Client: The target is a bacterial type II toxin-antitoxin system RelE/ParE family toxin: MMHPSSKSPLTRLVYDGRVLRIEFYVAPNGTAPAEDWLEQLSVAAQQKFAALFVRMGDTGKIWNERKFKHLTGTDQLFEFKVEADRILCFFFVGRRLILMHGFRKAVDKTPQREIDRAEAYKKDFEGRARYEN

The starting minibinder is: SREKIFKQLPDAKKVMEELVPQIKAAGAQLKKNGGTEKKDINKFNDLVEDFDEIVTLYEHRYRMLQ

Computed backbone of the complex, before any changes:
Amino acid sequence: MMHPSSKSPLTRLVYDGRVLRIEFYVAPNGTAPAEDWLEQLSVAAQQKFAALFVRMGDTGKIWNERKFKHLTGTDQLFEFKVEADRILCFFFVGRRLILMHGFRKAVDKTPQREIDRAEAYKKDFEGRARYEN
Amino acid sequence: SREKIFKQLPDAKKVMEELVPQIKAAGAQLKKNGGTEKKDINKFNDLVEDFDEIVTLYEHRYRMLQ
Repeated sequence: MMHPSSKSPLTRLVYDGRVLRIEFYVAPNGTAPAEDWLEQLSVAAQQKFAALFVRMGDTGKIWNERKFKHLTGTDQLFEFKVEADRILCFFFVGRRLILMHGFRKAVDKTPQREIDRAEAYKKDFEGRARYEN
Repeated sequence: SREKIFKQLPDAKKVMEELVPQIKAAGAQLKKNGGTEKKDINKFNDLVEDFDEIVTLYEHRYRMLQ
């Protein structure tokens, strides 16, 4: 029943935009898979993703499907795209966009294992979010 | 506030500077192929869009540092 005195946060803030709050998902063990992935990329890729996060936070939409797209065959998963790099995310109540993890895409179709991984993170986040109130 | 991604003003400027020759090269490639190849058009337009987005990020960071 009792947990250690410290608890992992659910998220880390990326950008509090005019329309959406952009946040990195934080797993129960304290890791932030999307943040960790992003930090491994080139400076140019990091800045391009940051620019997309600012655009999304301030406008709530990016129409260019080569930069941001709903994942076909999923209910609520979306991806940010910079070259071959992807960051999977989902929208949550309260005008929040939660960044789950990143990967490098080797083929045209998003691998099912990356979709499954994102679904597991989303399930964990939603489960823990119910107890914040 | 979280500043990790948004504190790097010189990094954004460097990306802007690196995009200029990429845009010029993409424009030259598009023209070389007659201006009608969808892949070349998308590449060029996406790089211009990248530049505009980085400019916006740079301006945002600059204002935050004032």

Consultant: All the structures and outcomes here are computed predictions, with no experimental measurement behind them.

Client: What does Leu19Pro do in the binder's first helix?

Consultant: It comes out far behind the starting design in the prediction. Leu19 only grazes the target's Lys48, yet with proline the binder cannot be placed reliably. Proline lacks a backbone hydrogen-bond donor, so a disrupted helix is a likely cause.

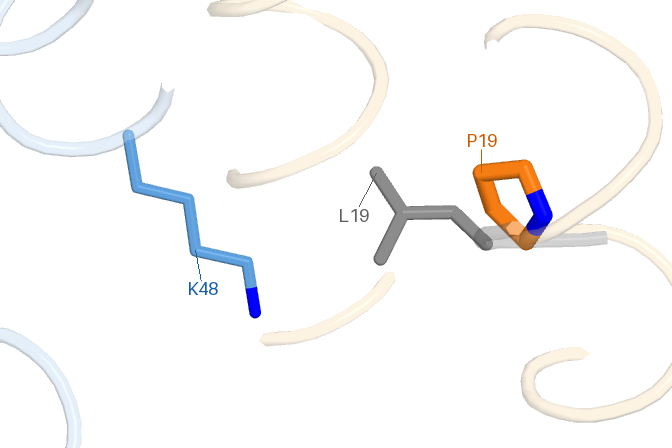
Binder swap Leu19Pro near target Lys48, with the old side chain gray, the new one orange and the target residue blue. The close-ups each come from a single predicted structure, whose polar contacts are dashed; some don't hold up in repeat predictions, and the text doesn't count them.

Client: How about Asp50Glu, in the second helix?

Consultant: This variant also falls far behind in the prediction. Asp50 forms salt bridges with the target's Lys48 and Lys67, whereas glutamate yields no dependable docking. The charge is unchanged, which suggests that the extra length fits poorly between those lysines.

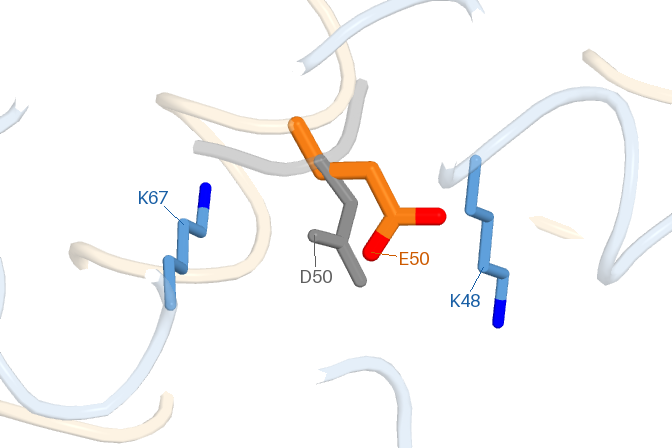
Binder swap Asp50Glu with target Lys48 and Lys67.

Client: And Glu49Asp, next door?

Consultant: The prediction puts it behind. Glu49 makes a salt bridge with target Arg55, hydrogen-bonds to Asn64, and rests against Asn64 and Lys67. Aspartate pairs with both Arg55 and Lys67 but loses Asn64, so reaching that residue may matter more than another salt bridge.

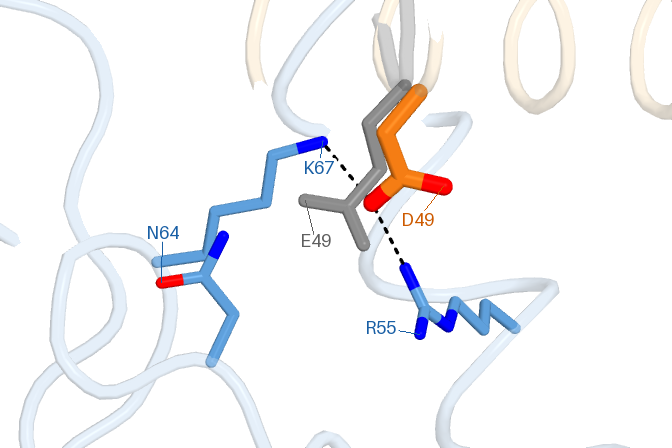
Binder swap Glu49Asp with target Arg55, Asn64 and Lys67.

Client: What happens with Arg2Ala, early in the first helix?

Consultant: It comes out level, so the starting sequence remains the working design. Arg2 has no persistent partner, while alanine is modelled against target Val14 and Phe24, with a backbone hydrogen bond to Glu35. Those new contacts bring no predicted advantage.

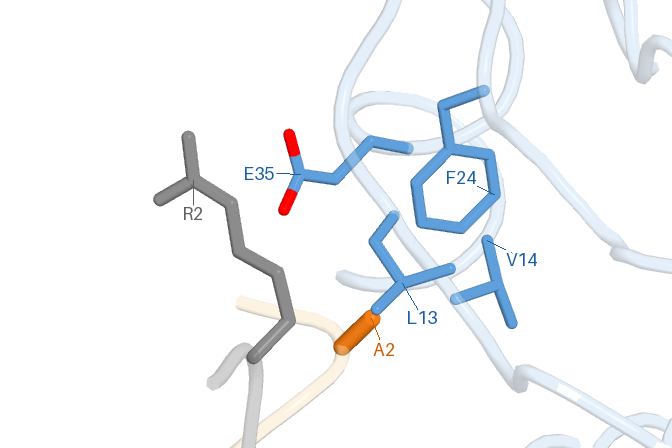
Binder swap Arg2Ala, the old binder overlaid on the new pose, with target Leu13, Val14, Phe24 and Glu35.

Client: Back at binder position 19, what about Leu19Tyr?

Consultant: That lands far behind in the prediction. Tyrosine, like leucine, only skims target Lys48. Elsewhere, binder Pro10 gains contact with target Gln47, but binder Val15 leaves Ala44 and Gln47, and binder Asp50 loses its bridge to Lys48. The bulky ring may shift how the helices sit.

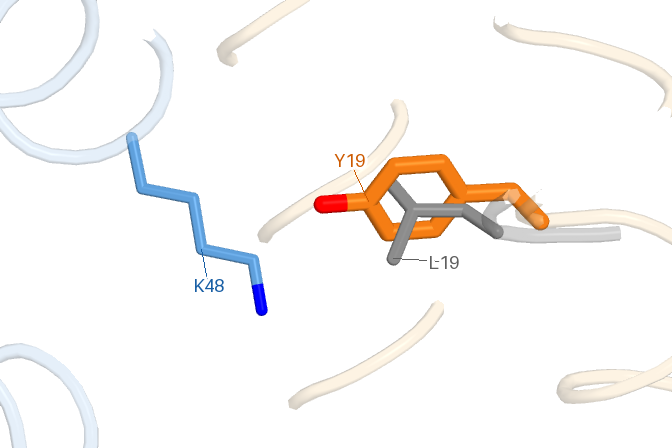
Binder swap Leu19Tyr with target Lys48.

Client: How does Phe6Leu fare in the first helix?

Consultant: It comes out ahead in the prediction and enters the working design. Phe6 lies against the target's Tyr15 and Val54, while the smaller leucine makes no lasting target contact. The contacts therefore don't explain the gain.

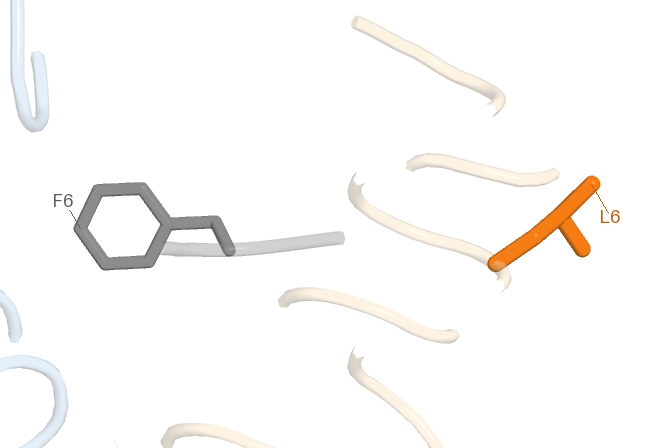
Binder swap Phe6Leu, with the old binder overlaid on the new pose.

Client: What about Ile54Leu, in the second helix?

Consultant: This moves ahead in the prediction and is kept alongside Leu6. Isoleucine sits against target Gln47 and Lys48; leucine keeps Gln47 and trades Lys48 for Ala51. Leucine branches farther from the backbone, which may suit both the helix and the surface around that small alanine.

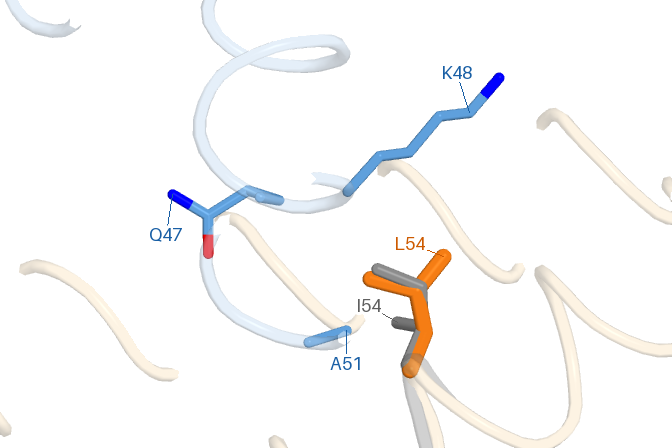
Binder swap Ile54Leu with target Gln47, Lys48 and Ala51.

Client: And Glu37Asp, in the binder's loop?

Consultant: The prediction is a tie, and the working design keeps Glu37. Neither acid engages the target consistently, so shortening this side chain plausibly leaves the interface alone.

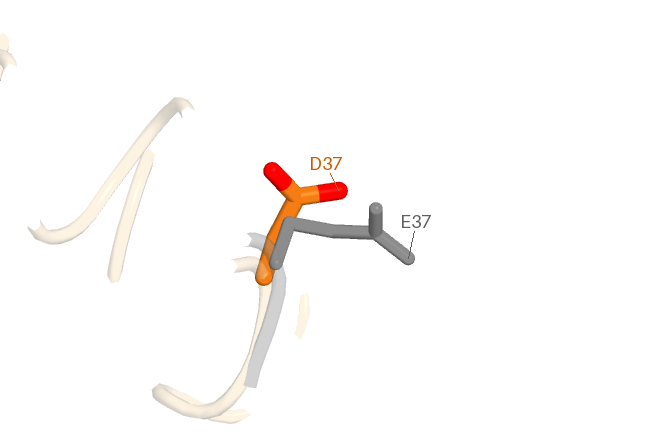
Binder swap Glu37Asp in close-up.

Client: What do Glu49Asp and Asp50Ala do together?

Consultant: They come out far behind in the prediction. Glu49 had engaged target Arg55, Asn64 and Lys67, and Asp50 had bridged Lys48 and Lys67; the variant has no trustworthy placement. Shortening one acid and removing its neighbor probably spoils the match to this basic patch, though alanine's own share isn't isolated.

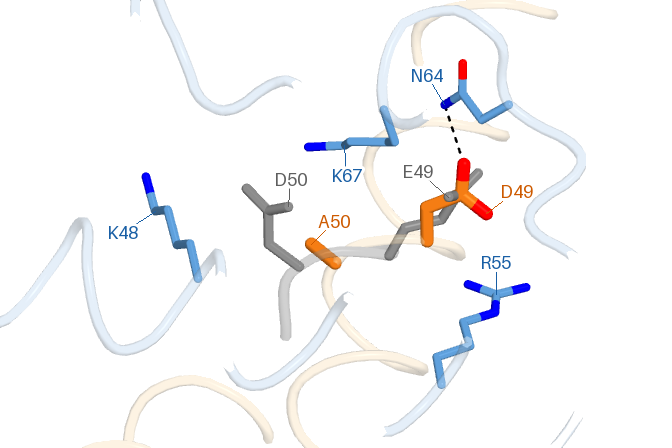
Binder swaps Glu49Asp and Asp50Ala with target Lys48, Arg55, Asn64 and Lys67.

Client: Where does Asp46Lys, in the second helix, end up?

Consultant: Far behind the working design in the prediction. Asp46 hydrogen-bonds to target Asn64 and lies against Arg66 in a salt bridge. Lysine instead pairs with target Glu83 and approaches the like-charged Lys48.

Binder Glu49 switches its bridge from Arg55 to Arg66 and loses its packing against Lys67, binder Asn42 leaves Arg66, and binder Asp50 ends up near the negative Glu83. Reversing one charge appears to rearrange the surrounding network.

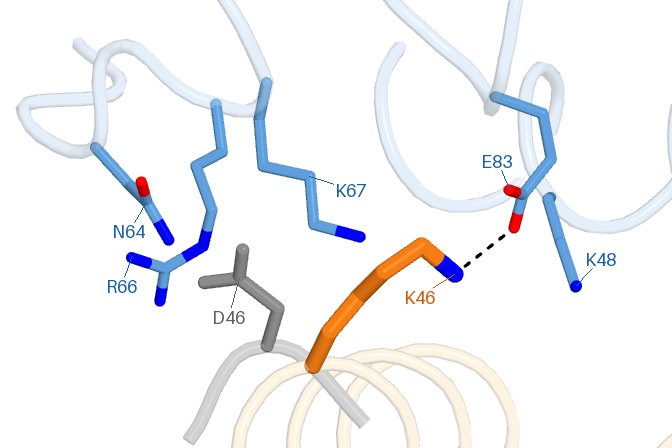
Binder swap Asp46Lys with target Lys48, Asn64, Arg66, Lys67 and Glu83.

Client: What about Thr56Val, farther along that helix?

Consultant: It finishes even in the prediction and isn't adopted. Both side chains merely brush target Val54, so exchanging a hydroxyl for a methyl group probably buries little extra surface.

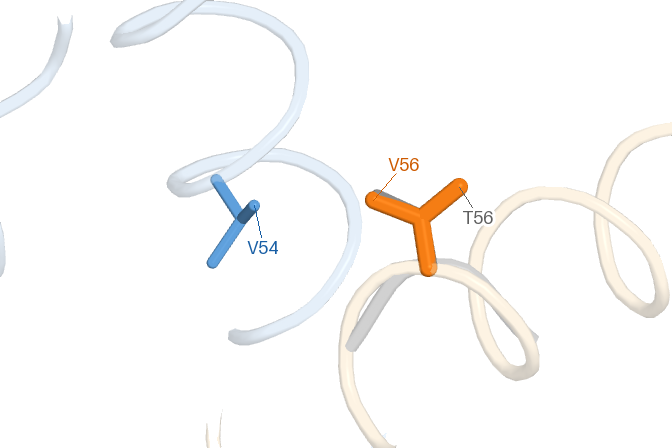
Binder swap Thr56Val with target Val54.

Client: And Ala12Ser combined with Thr56Val?

Consultant: The pair comes out behind in the prediction. Binder position 12, in the first helix, still hardly reaches target Gln47, and position 56 still brushes Val54. Since Thr56Val alone is level, serine or the combination is implicated. The contacts offer no explanation, but serine's weaker preference for helices could contribute.

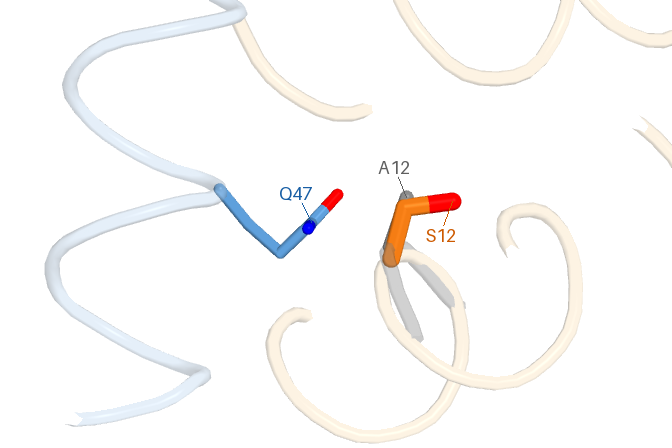
Binder swap Ala12Ser with target Gln47.

Client: How do Pro10Ala and Tyr62Glu do, one in each helix?

Consultant: Together they pull ahead in the prediction, and both join the working design. Neither position holds a regular target contact before or after. Elsewhere, binder Val15 gains packing against target Val43, while binder Glu53 loses its packing against Lys67. Replacing proline may steady the first helix, but neither swap can be credited separately.

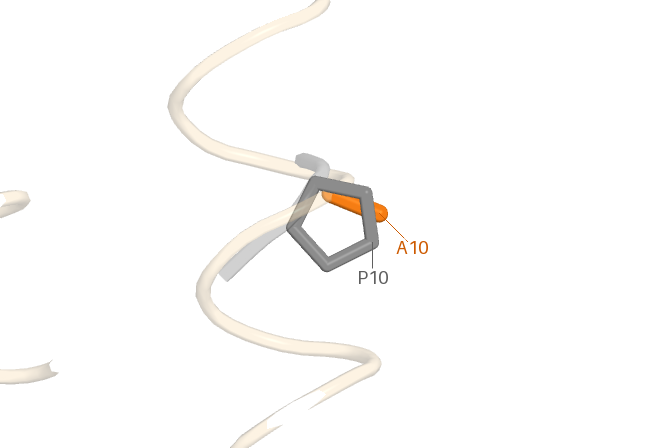
Binder swap Pro10Ala in close-up.

Client: What does His60Gln do in the second helix?

Consultant: It draws level in the prediction, so His60 stays. Either side chain rests against target Tyr15, and binder Glu53 regains its packing against Lys67. The Tyr15 contact apparently doesn't require a ring.

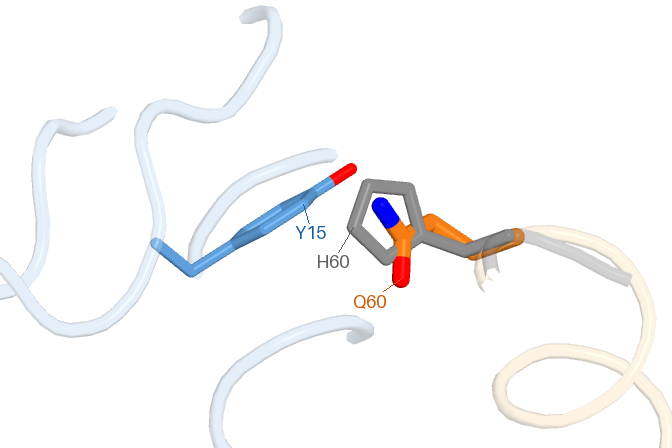
Binder swap His60Gln with target Tyr15.

Client: What about Asp46Ile with Arg61Asn, both in that helix?

Consultant: The prediction leaves this variant far behind. Isoleucine still touches target Arg66 but cannot supply the salt bridge or the hydrogen bond to Asn64. The shorter Asn61 loses arginine's hydrogen bond to target Gln47, although binder Gln8 picks one up there. Binder Val15 also loses Val43, and binder Leu54 loses Ala51. The missing polar contacts plausibly matter, but either swap could be responsible.

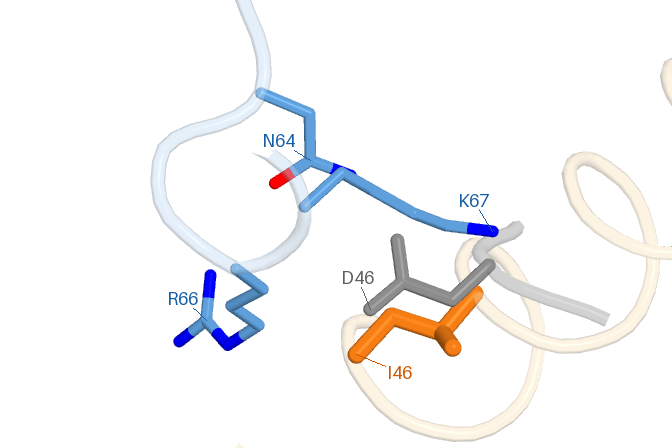
Binder swap Asp46Ile with target Asn64, Arg66 and Lys67.

Client: And Asn42Asp with Asp46Tyr, in the same helix?

Consultant: They come out behind in the prediction and aren't kept. Asn42 leans on target Arg66, whereas Asp42 finds no stable partner. Tyr46 lies against Arg66 without the salt bridge or the Asn64 hydrogen bond. Binder Glu53 regains packing against Lys67, but binder Val15 and Leu54 lose Val43 and Ala51, respectively. An acid at 42 seemingly doesn't replace the one at 46, though the effects can't be separated.

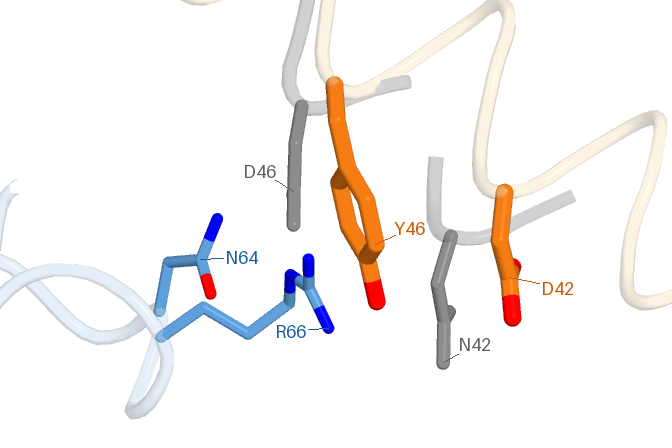
Binder swaps Asp46Tyr and Asn42Asp with target Asn64 and Arg66.

Client: Which design is best overall?

Consultant: The one carrying Phe6Leu, Pro10Ala, Ile54Leu and Tyr62Glu, which comes out far ahead of the start in the prediction and has a confidently modelled interface.

Its sequence is: SREKILKQLADAKKVMEELVPQIKAAGAQLKKNGGTEKKDINKFNDLVEDFDELVTLYEHRERMLQ

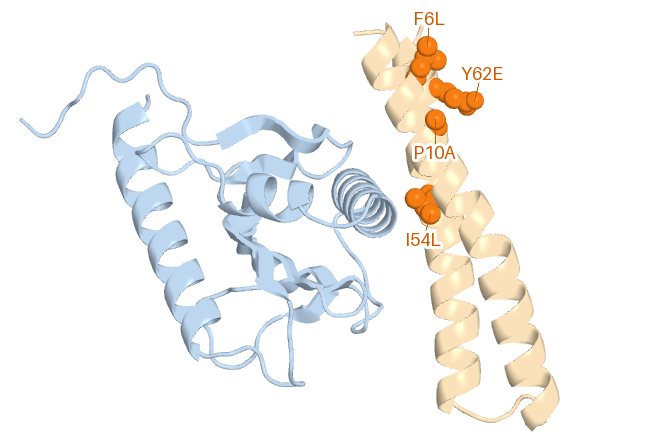
The whole final complex, with the target pale blue, the binder pale orange and side chains that differ from the start as orange spheres.

Client: So what does this target want from a binder?

Consultant: The predictions favor an acidic face on the binder's second helix, set against the target's basic patch. Binder Asp46 meets Asn64 and Arg66, Glu49 meets Arg55, Asn64 and Lys67, and Asp50 bridges Lys48 and Lys67. Length appears to matter alongside charge, with glutamate preferred at 49 and aspartate at 50. Binder Glu53 also bridges Arg55 and Lys67, and Asn42 rests against Arg66.

Beside that patch, they favor aliphatic side chains against the target's helix: binder Leu54 on Gln47 and Ala51, Leu57 on Ala50 and Ala51, and Val15 on Val43, Ala44 and Gln47. Binder Asp11 adds contact with Val43 and Gln47, Arg61 hydrogen-bonds to Gln47, and histidine or glutamine at 60 serves against target Tyr15. Binder positions 11, 15, 53 and 57 are never varied, so their roles rest on modelled contacts alone.

Positions without lasting target contacts count too, since the predictions prefer binder Leu6, and Ala10 together with Glu62. They disfavor proline or tyrosine at 19, serine at 12 paired with valine at 56, a change of acid length at 49 or 50, and every variant here that removes the negative charge at 46 or 50.